How can a binder hold a surface where greasy side chains lie among negatively charged ones? This site on the bacterial glycine cleavage system H protein mixes valine, phenylalanine and proline with aspartate and glutamate, and covering an acidic group is costly unless something replaces the water it loses. The binder is a nanobody (VHH), with residues numbered sequentially along each chain rather than by an antibody scheme. Every structure and change in binding below is predicted, not measured.

Target sequence: MRPRWPGPRTTPSGSARCCRVPPAPSGRPASGNVRTVDTPDDLRYSSDHEWVRVEGGTARMGITDYAQDALGDVVFVQLPSAGAAVTAGSSISEVESTKSVSEIYAPVTGTVVEVNDELADQPQHLNEDPYGDGWICVIELADRGEVDRLLDAEGYRKLVDD

Starting design: QVQLQESGGGLVQAGGSLRLSCAASGYTSSINRMGWYRQAPGKEREFVAAISSDGKTFYADSVKGRFTISRDNAKNTVYLQMNSLKPEDTAVYYCAAFDSGEGSKRYWGQGTQVTVSS

Predicted complex (target, then binder):
Amino acid sequence: MRPRWPGPRTTPSGSARCCRVPPAPSGRPASGNVRTVDTPDDLRYSSDHEWVRVEGGTARMGITDYAQDALGDVVFVQLPSAGAAVTAGSSISEVESTKSVSEIYAPVTGTVVEVNDELADQPQHLNEDPYGDGWICVIELADRGEVDRLLDAEGYRKLVDD
Amino acid sequence: QVQLQESGGGLVQAGGSLRLSCAASGYTSSINRMGWYRQAPGKEREFVAAISSDGKTFYADSVKGRFTISRDNAKNTVYLQMNSLKPEDTAVYYCAAFDSGEGSKRYWGQGTQVTVSS
């Protein structure tokens, strides 16, 4: 399950499905939870812990508060390229924390039209503001129906609470 | 292109210390982080430590308190001071540089062997 990076002579981009953010512990806390996960009601979510904000014909995306909390301190983000074609479920980016390397998957199919270049210098925005400054890219949608198949906030909360 | 050259590896007894160096050369103006990874035989490469250009440091839990990363910006060189070494620290240590230019890139050195004998 842990993401791995072979030695410097290999660069497995998009072919390694080595890492998923671990699920949260299941069960009912008696009381005294220290932190709750934020899941905004106006977003759509993938089962791989990406969020989507739809505006017209585009989808802005990033990783959820659950995902950044599970990753730990982010030290590096490999950003997608503007102009790249992406397919739902394919790896589009990598995030490395002090704990692991994780792949980020496109939640929808389309063309990358904007990339958050600030994450190259400020990767901690993924931790500090996952739904705001931590956005990763904007995808011009090829198929609006894919958004309808994403989870709403209640569906995502059930996923991470189980 | 960025080239990374590690040095300072070797054989040391448990409890001892080593200092690794990694010098970056070439087109380094957009390197915003440098760090260290390690890979033991038959195991996966793991993060060890990193330092950003503004001096913020990051450590894997397994090395906190024993290893210290530092840098010399004038030389584009990062150092890893490894104290209280254990046999479990035996690995090839790889330097990495993180380039914020054009879509983020990561460069790797060729590695330096560290062997900690019991």
């Amino acid at each position: 399950m842990r993401p791995r990076w072979p030695g410097p002579r290999t660069t497995p981009s998009g072919s390694a499905r080595c890492c998923r953010v671990p699920p949260a512990p299941s069960g009912r806390p008696a009381s005294g939870n220290v932190r709750t996960v934020d899941t905004p009601d106006d977003l759509r979510y993938s089962s791989d812990h990406e969020w989507v904000r739809v505006e017209g014909g585009t989808a802005r995306m990033g990783i959820t508060d659950y995902a950044q909390d599970a990753l730990g301190d982010v030290v590096f983000v490999q950003l997608p390229s503007a102009g790249a074609a992406v397919t739902a479920g394919s790896s589009i980016s990598e995030v490395e924390s002090t704990k692991s390397v994780s792949e980020i998957y496109a939640p929808v199919t389309g063309t990358v039209v904007e990339v958050n270049d600030e994450l190259a210098d400020q990767p901690q925005h993924l931790n500090e503001d996952p739904y705001g400054d931590g956005w990763i890219c904007v995808i011009e949608l090829a198929d609006r129906g894919e958004v309808d198949r994403l989870l709403d906030a209640e569906g995502y909360r059930k996923l991470v609470d189980d | 292109q960025v080239q990374l050259q590690e040095s300072g590896g070797g054989l040391v007894q448990a409890g001892g210390s080593l200092r690794l160096s990694c010098a970056a050369s070439g087109y380094t103006s957009s390197i915003n982080r440098m760090g260290w990874y390690r890979q033991a035989p038959g195991k996966e490469r793991e993060f060890v430590a990193a330092i950003s250009s503004d001096g913020k440091t990051f450590y894997a839990d397994s090395v906190k308190g024993r290893f210290t990363i530092s840098r010399d910006n004038a030389k584009n060189t990062v150092y890893l001071q490894m104290n209280s070494l254990k046999p479990e620290d035996t690995a090839v240590y790889y330097c990495a540089a993180f380039d914020s230019g054009e879509g983020s890139k990561r460069y790797w050195g060729q590695g330096t062997q560290v062997t900690v004998s019991s």

## Mutant 1: position 100

The first mutant has aspartate in place of Ser100 in the binder's CDR3 loop. The serine rests against the target's Ala120 and hydrogen-bonds to its Asp121. Does this mutant retain, exceed or fall short of the binding of the starting design, our running best for now?

Prediction: It falls short. No reliable bound arrangement emerges, so the new contacts are unknown. A larger, negative side chain probably suits the space beside Asp121 poorly.

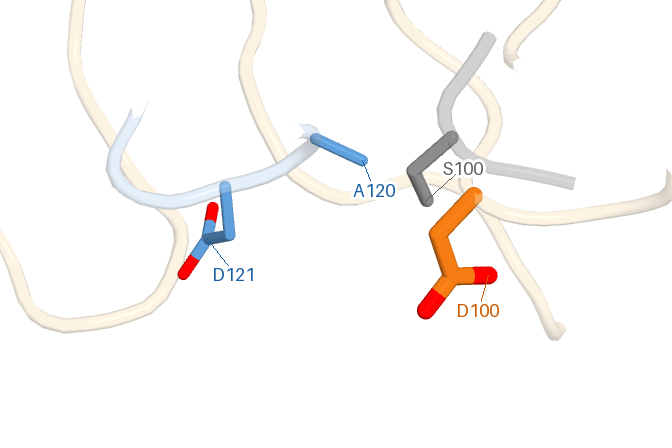
Aspartate in place of Ser100 near Ala120 and Asp121, with the old side chain gray, the new one orange and the target's residues blue. The close-ups each come from a single predicted structure, whose polar contacts are dashed; the description keeps to bonds found in a majority of the models.

## Mutant 2: positions 56 and 58

In CDR2, arginine stands in place of Lys56 and tyrosine in place of Phe58. The lysine has no lasting contact with the target, while the phenylalanine lies against its Val75. Does binding survive these substitutions intact?

Prediction: Yes, and it improves. Arg56 lies along the target's Gln124 and forms a salt bridge with Glu128. Tyr58 keeps Val75 and also reaches Asp73 and Thr98, while the binder's Arg33 gains a hydrogen bond to the backbone of Ala120. Arginine's broad charged tip and tyrosine's hydroxyl both plausibly suit this polar edge, but their contributions cannot be separated. This mutant becomes the running best.

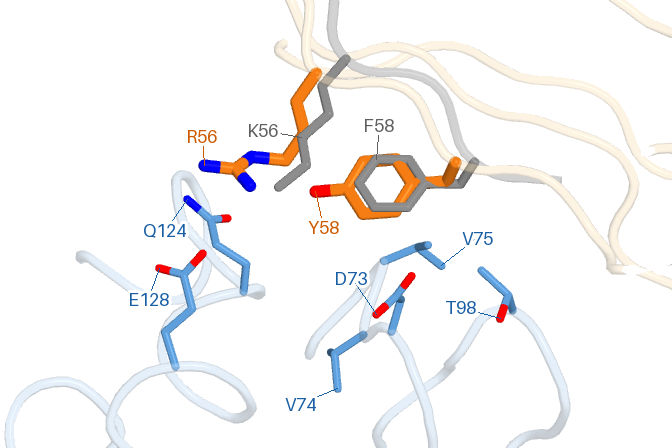
Arginine in place of Lys56 and tyrosine in place of Phe58, with the target's Asp73, Val74, Val75, Thr98, Gln124 and Glu128.

## Mutant 3: position 53

Suppose you could order a mutant with arginine in place of Ser53, a CDR2 residue with no consistent hold on the target. Would it bind better or worse than the running best?

Prediction: Neither; it is about the same. The arginine finds no steady partner either, which suggests that positive charge alone adds little. Ser53 stays.

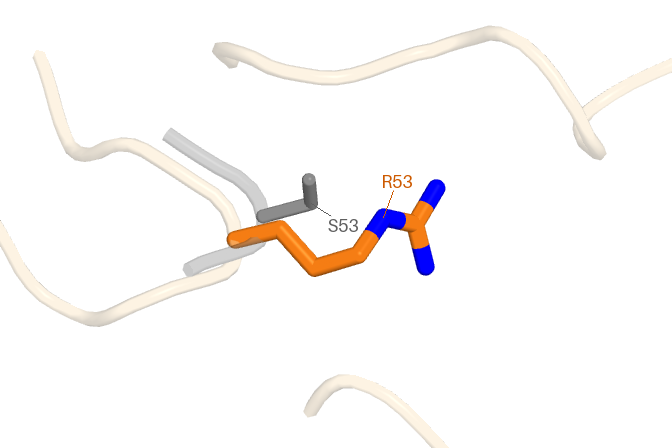
Arginine in place of Ser53, with no target residue close enough to draw.

## Mutant 4: position 106

Take tyrosine in place of Arg106 in CDR3. The arginine lies against the target's Phe76 and forms a salt bridge with Glu96. Does this mutant match, exceed or fall short of the running best?

Prediction: It falls far short. Tyr106 still meets Phe76 and hydrogen-bonds to Glu96, but a neutral hydroxyl is probably a poor replacement for a charged partner. Elsewhere, the binder's Ser104 leaves Phe76, and its Arg33 gains contact with Val75 but loses a hydrogen bond to the Asp121 backbone. Arg106 stays.

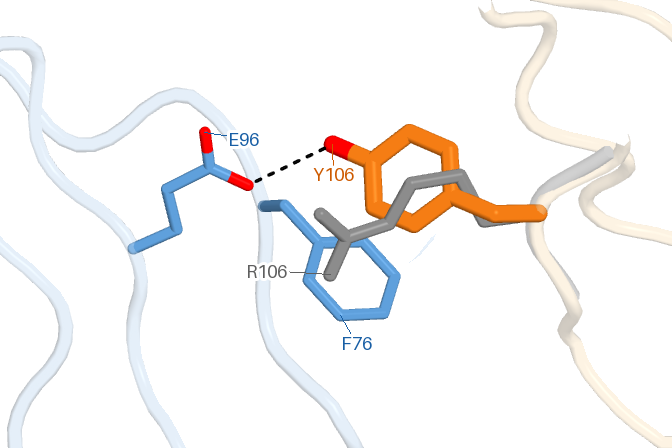
Tyrosine in place of Arg106 beside the target's Phe76 and Glu96, with the old binder laid onto the new pose.

## Mutant 5: position 32

Asn32 in CDR1 hydrogen-bonds to the target's Asp121 and to the backbone of Ala120. Does binding remain intact with arginine in place of Asn32?

Prediction: Yes, essentially unchanged. Arg32 presses against Asp121 and forms a salt bridge with it, but gives up the bond to Ala120. The gain and loss may simply cancel. The running best keeps its asparagine.

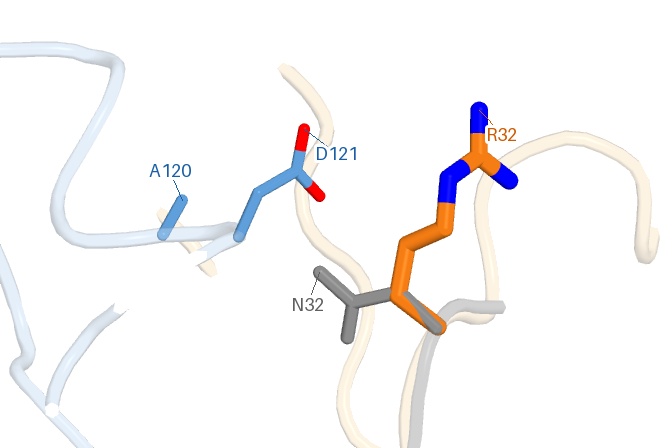
Arginine in place of Asn32, with the target's Ala120 and Asp121.

## Mutant 6: positions 59 and 106

Another candidate has asparagine in place of Tyr59 in CDR2 and tyrosine in place of Arg106. Tyr59 only grazes the target's Thr98, and Arg106 engages Phe76 and Glu96. Would you expect better or worse binding than the running best?

Prediction: Worse; binding drops sharply. The modelled complex is too uncertain to read contacts from. The substitution at 106 is very damaging alone and could account for this, so little can be concluded about Asn59. Neither is kept.

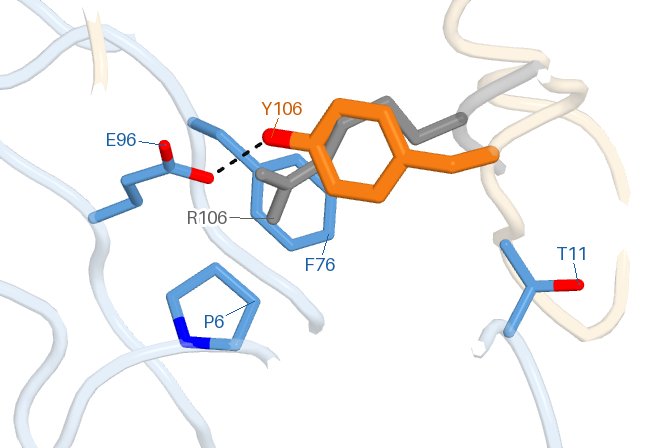
Tyrosine in place of Arg106, with the target's Pro6, Thr11, Phe76 and Glu96.

## Mutant 7: position 59

Consider histidine in place of Tyr59, whose contact with the target's Thr98 is marginal. Does the mutant retain, exceed or fall short of the binding of the running best?

Prediction: It retains it. His59 likewise just brushes Thr98, and the binder's Tyr37 loses contact with the target's Trp5 at no evident cost. Position 59 seems too peripheral for the choice of ring to matter. The running best is unchanged.

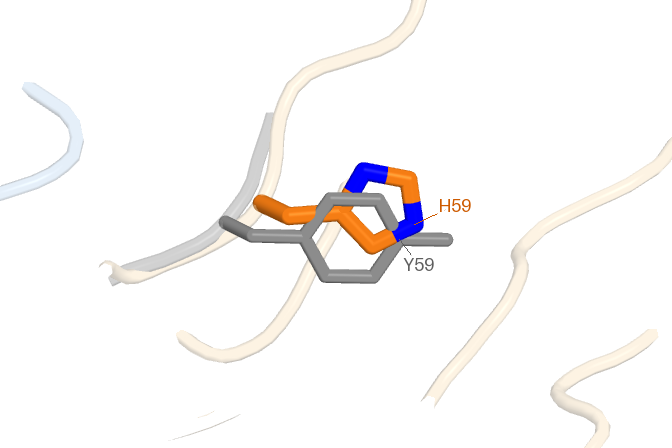
Histidine in place of Tyr59, with no target residue near enough to show.

## Mutant 8: position 100

This mutant carries glutamine in place of Ser100, the residue that sits against the target's Ala120 and hydrogen-bonds to Asp121. Does binding come through intact?

Prediction: No, it weakens. Gln100 only skims those residues, and the binder's Arg33 loses its hydrogen bond to the Asp121 backbone. Since neutral glutamine and charged aspartate both do worse, charge cannot be the whole story; the spot probably favors a small side chain. Ser100 stays.

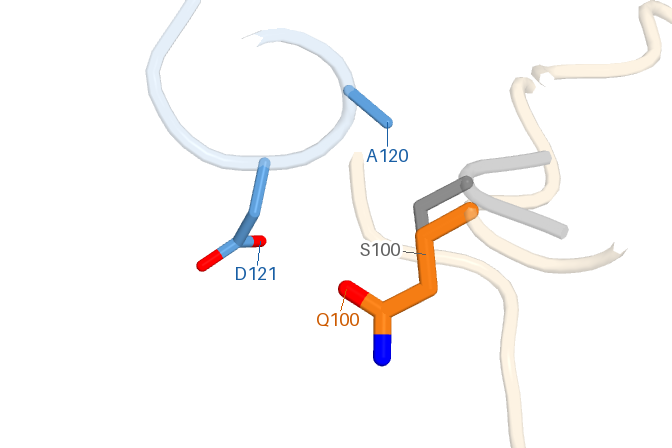
Glutamine in place of Ser100, with the target's Ala120 and Asp121.

## Mutant 9: position 59

Glycine in place of Tyr59 removes the side chain from a residue that scarcely reaches the target's Thr98. If you ordered this mutant, should you expect better or worse binding than the running best?

Prediction: Neither; it is much the same. Gly59 still has a faint contact with Thr98. As with histidine, the result implies that the tyrosine contributes little to the interface. The substitution is not carried forward.

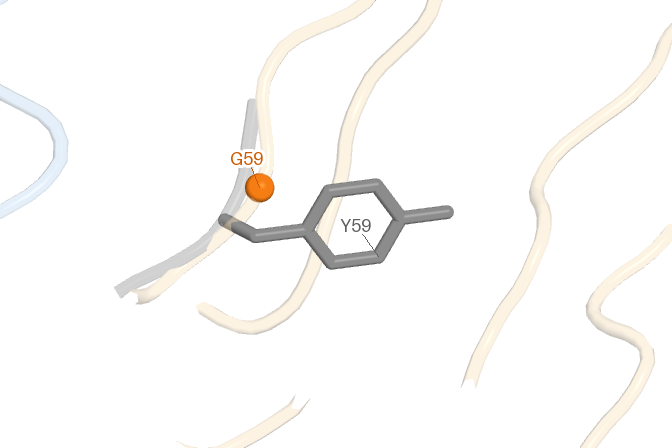
Glycine in place of Tyr59, with no target residue within drawing range.

## Mutant 10: position 104

In the running best, Ser104 of CDR3 leans on the target's Phe76. With glycine in place of Ser104, is binding retained, raised or lowered?

Prediction: It is raised. The backbone of Gly104 hydrogen-bonds to the target's Gln78, and the binder's Gly103 gains a backbone-to-backbone bond with Leu79. The binder's Arg106 adds a salt bridge with Glu94, and its Arg33 settles against Val75. Glycine allows backbone angles that serine resists, which may let the loop fit more closely along the target's strand. This is the new running best.

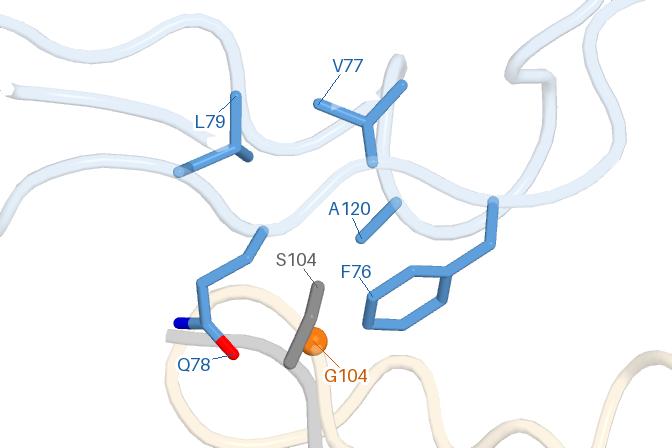
Glycine in place of Ser104, with the target's Phe76, Val77, Gln78, Leu79 and Ala120.

## Mutant 11: position 106

Arg106 now touches the target's Pro6 and Phe76 and forms salt bridges with Glu94 and Glu96. Does binding survive methionine in place of Arg106?

Prediction: No, it weakens greatly. Met106 lies against Phe76 and Glu96, but the salt bridges are gone. Methionine mimics arginine's long, flexible stem, so the charged tip is probably what is missed. Arg106 stays.

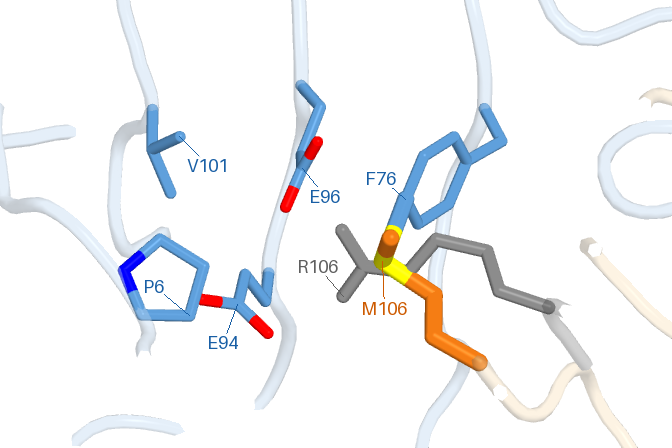
Methionine in place of Arg106, with the target's Pro6, Phe76, Glu94, Glu96 and Val101.

## Mutant 12: position 106

Now weigh tryptophan in place of Arg106, again starting from contacts with the target's Pro6, Phe76, Glu94 and Glu96. Does it bind better or worse than the running best?

Prediction: Far worse. No dependable binding mode is found. Like tyrosine and methionine, tryptophan offers hydrophobic surface but no charge to balance the glutamates, the likely shared cause. The running best is unchanged.

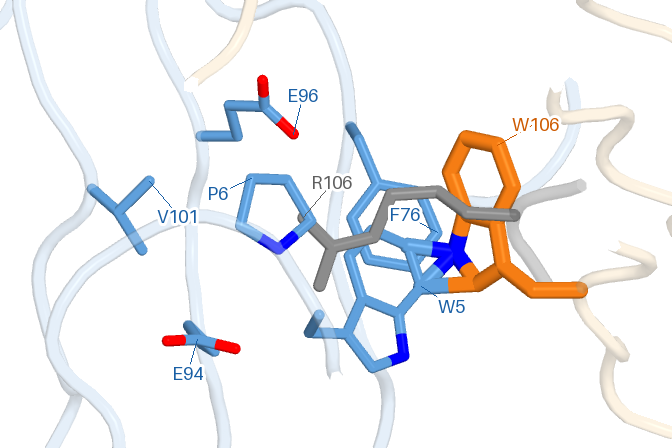
Tryptophan in place of Arg106, with the target's Trp5, Pro6, Phe76, Glu94, Glu96 and Val101.

## Mutant 13: position 33

Arg33 in CDR1 hydrogen-bonds to the backbone of the target's Val75 and lies against Val75 and Pro123. With asparagine in place of Arg33, does the mutant equal, exceed or fall short of the running best?

Prediction: It exceeds it. Asn33 keeps only the backbone hydrogen bond. The binder's Asn32 also loses its bonds to the Ala120 backbone and to Asp121, and its Arg106 leaves Pro6, so the contacts do not explain the gain. Perhaps a short, neutral donor is cheaper to bury here than a long, charged one. This mutant becomes the running best.

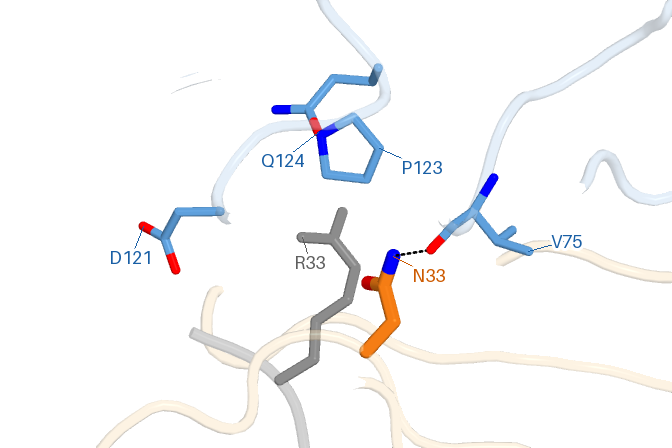
Asparagine in place of Arg33, with the target's Val75, Asp121, Pro123 and Gln124.

## Mutant 14: positions 102 and 105

This CDR3 mutant has glycine in place of Glu102 and serine in place of Lys105. The glutamate has no stable target contact, and the lysine only brushes the target's Phe76. Does binding stay intact?

Prediction: No, it weakens severely. Gly102 still has no steady partner and Ser105 still grazes Phe76, yet the binder shifts on the target. A change in loop shape is a possible cause, though this mutant cannot show which substitution is responsible. Neither is kept.

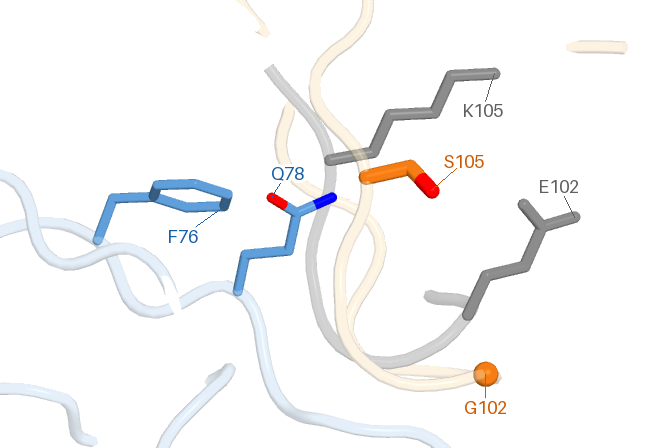
Glycine in place of Glu102 and serine in place of Lys105, with the target's Phe76 and Gln78.

## Mutant 15: position 102

Suppose the mutant on offer has only glycine in place of Glu102, which makes no regular contact with the target. Would it bind better or worse than the running best?

Prediction: Worse, though less so than the double mutant. Gly102 makes no steady contact either, so the interface offers no explanation. An extra glycine may leave the loop too floppy, and the comparison suggests that serine at 105 adds harm in the pair. Glu102 stays.

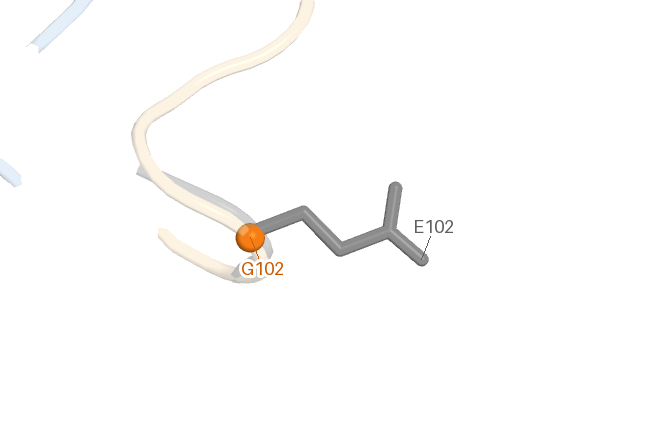
Glycine in place of Glu102, with no target residue close enough to appear.

## What the target wants

The best design overall is mutant 13, which carries Asn33, Arg56, Tyr58 and Gly104. It is predicted to bind far better than the starting design, with a confidently modelled interface.

Final design: QVQLQESGGGLVQAGGSLRLSCAASGYTSSINNMGWYRQAPGKEREFVAAISSDGRTYYADSVKGRFTISRDNAKNTVYLQMNSLKPEDTAVYYCAAFDSGEGGKRYWGQGTQVTVSS

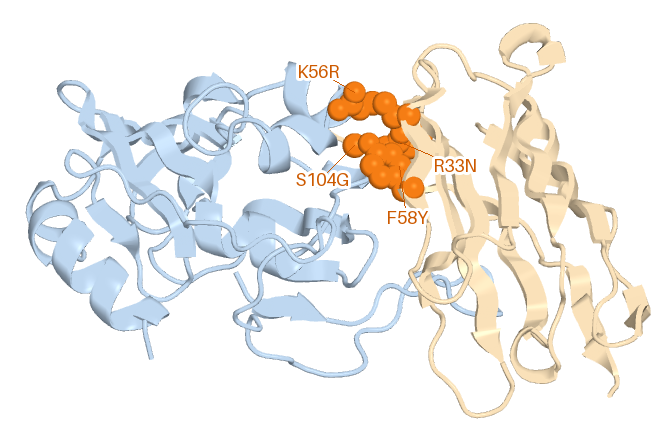
The whole final complex, with the target pale blue, the binder pale orange and side chains that differ from the start as orange spheres.

Above all, the predictions favor arginine at binder position 106, lying against the target's Phe76 and pairing with Glu94 and Glu96. They also favor a small serine at 100 beside Ala120 and Asp121, glycine at 104 so the loop can approach Leu79, and asparagine at 33 to bond with the Val75 backbone. Arg56 and Tyr58 are favored as a pair, one reaching Glu128 and the other covering Asp73, Val75 and Thr98.

The binder's Tyr37, Phe47, Phe98 and Trp108 supply further aromatic contact, though none is varied here. Positions 32, 53 and 59 tolerate the single substitutions tried, without predicted gain. The predictions argue against neutral residues at 106, larger residues at 100, and glycine at 102, especially alongside serine at 105.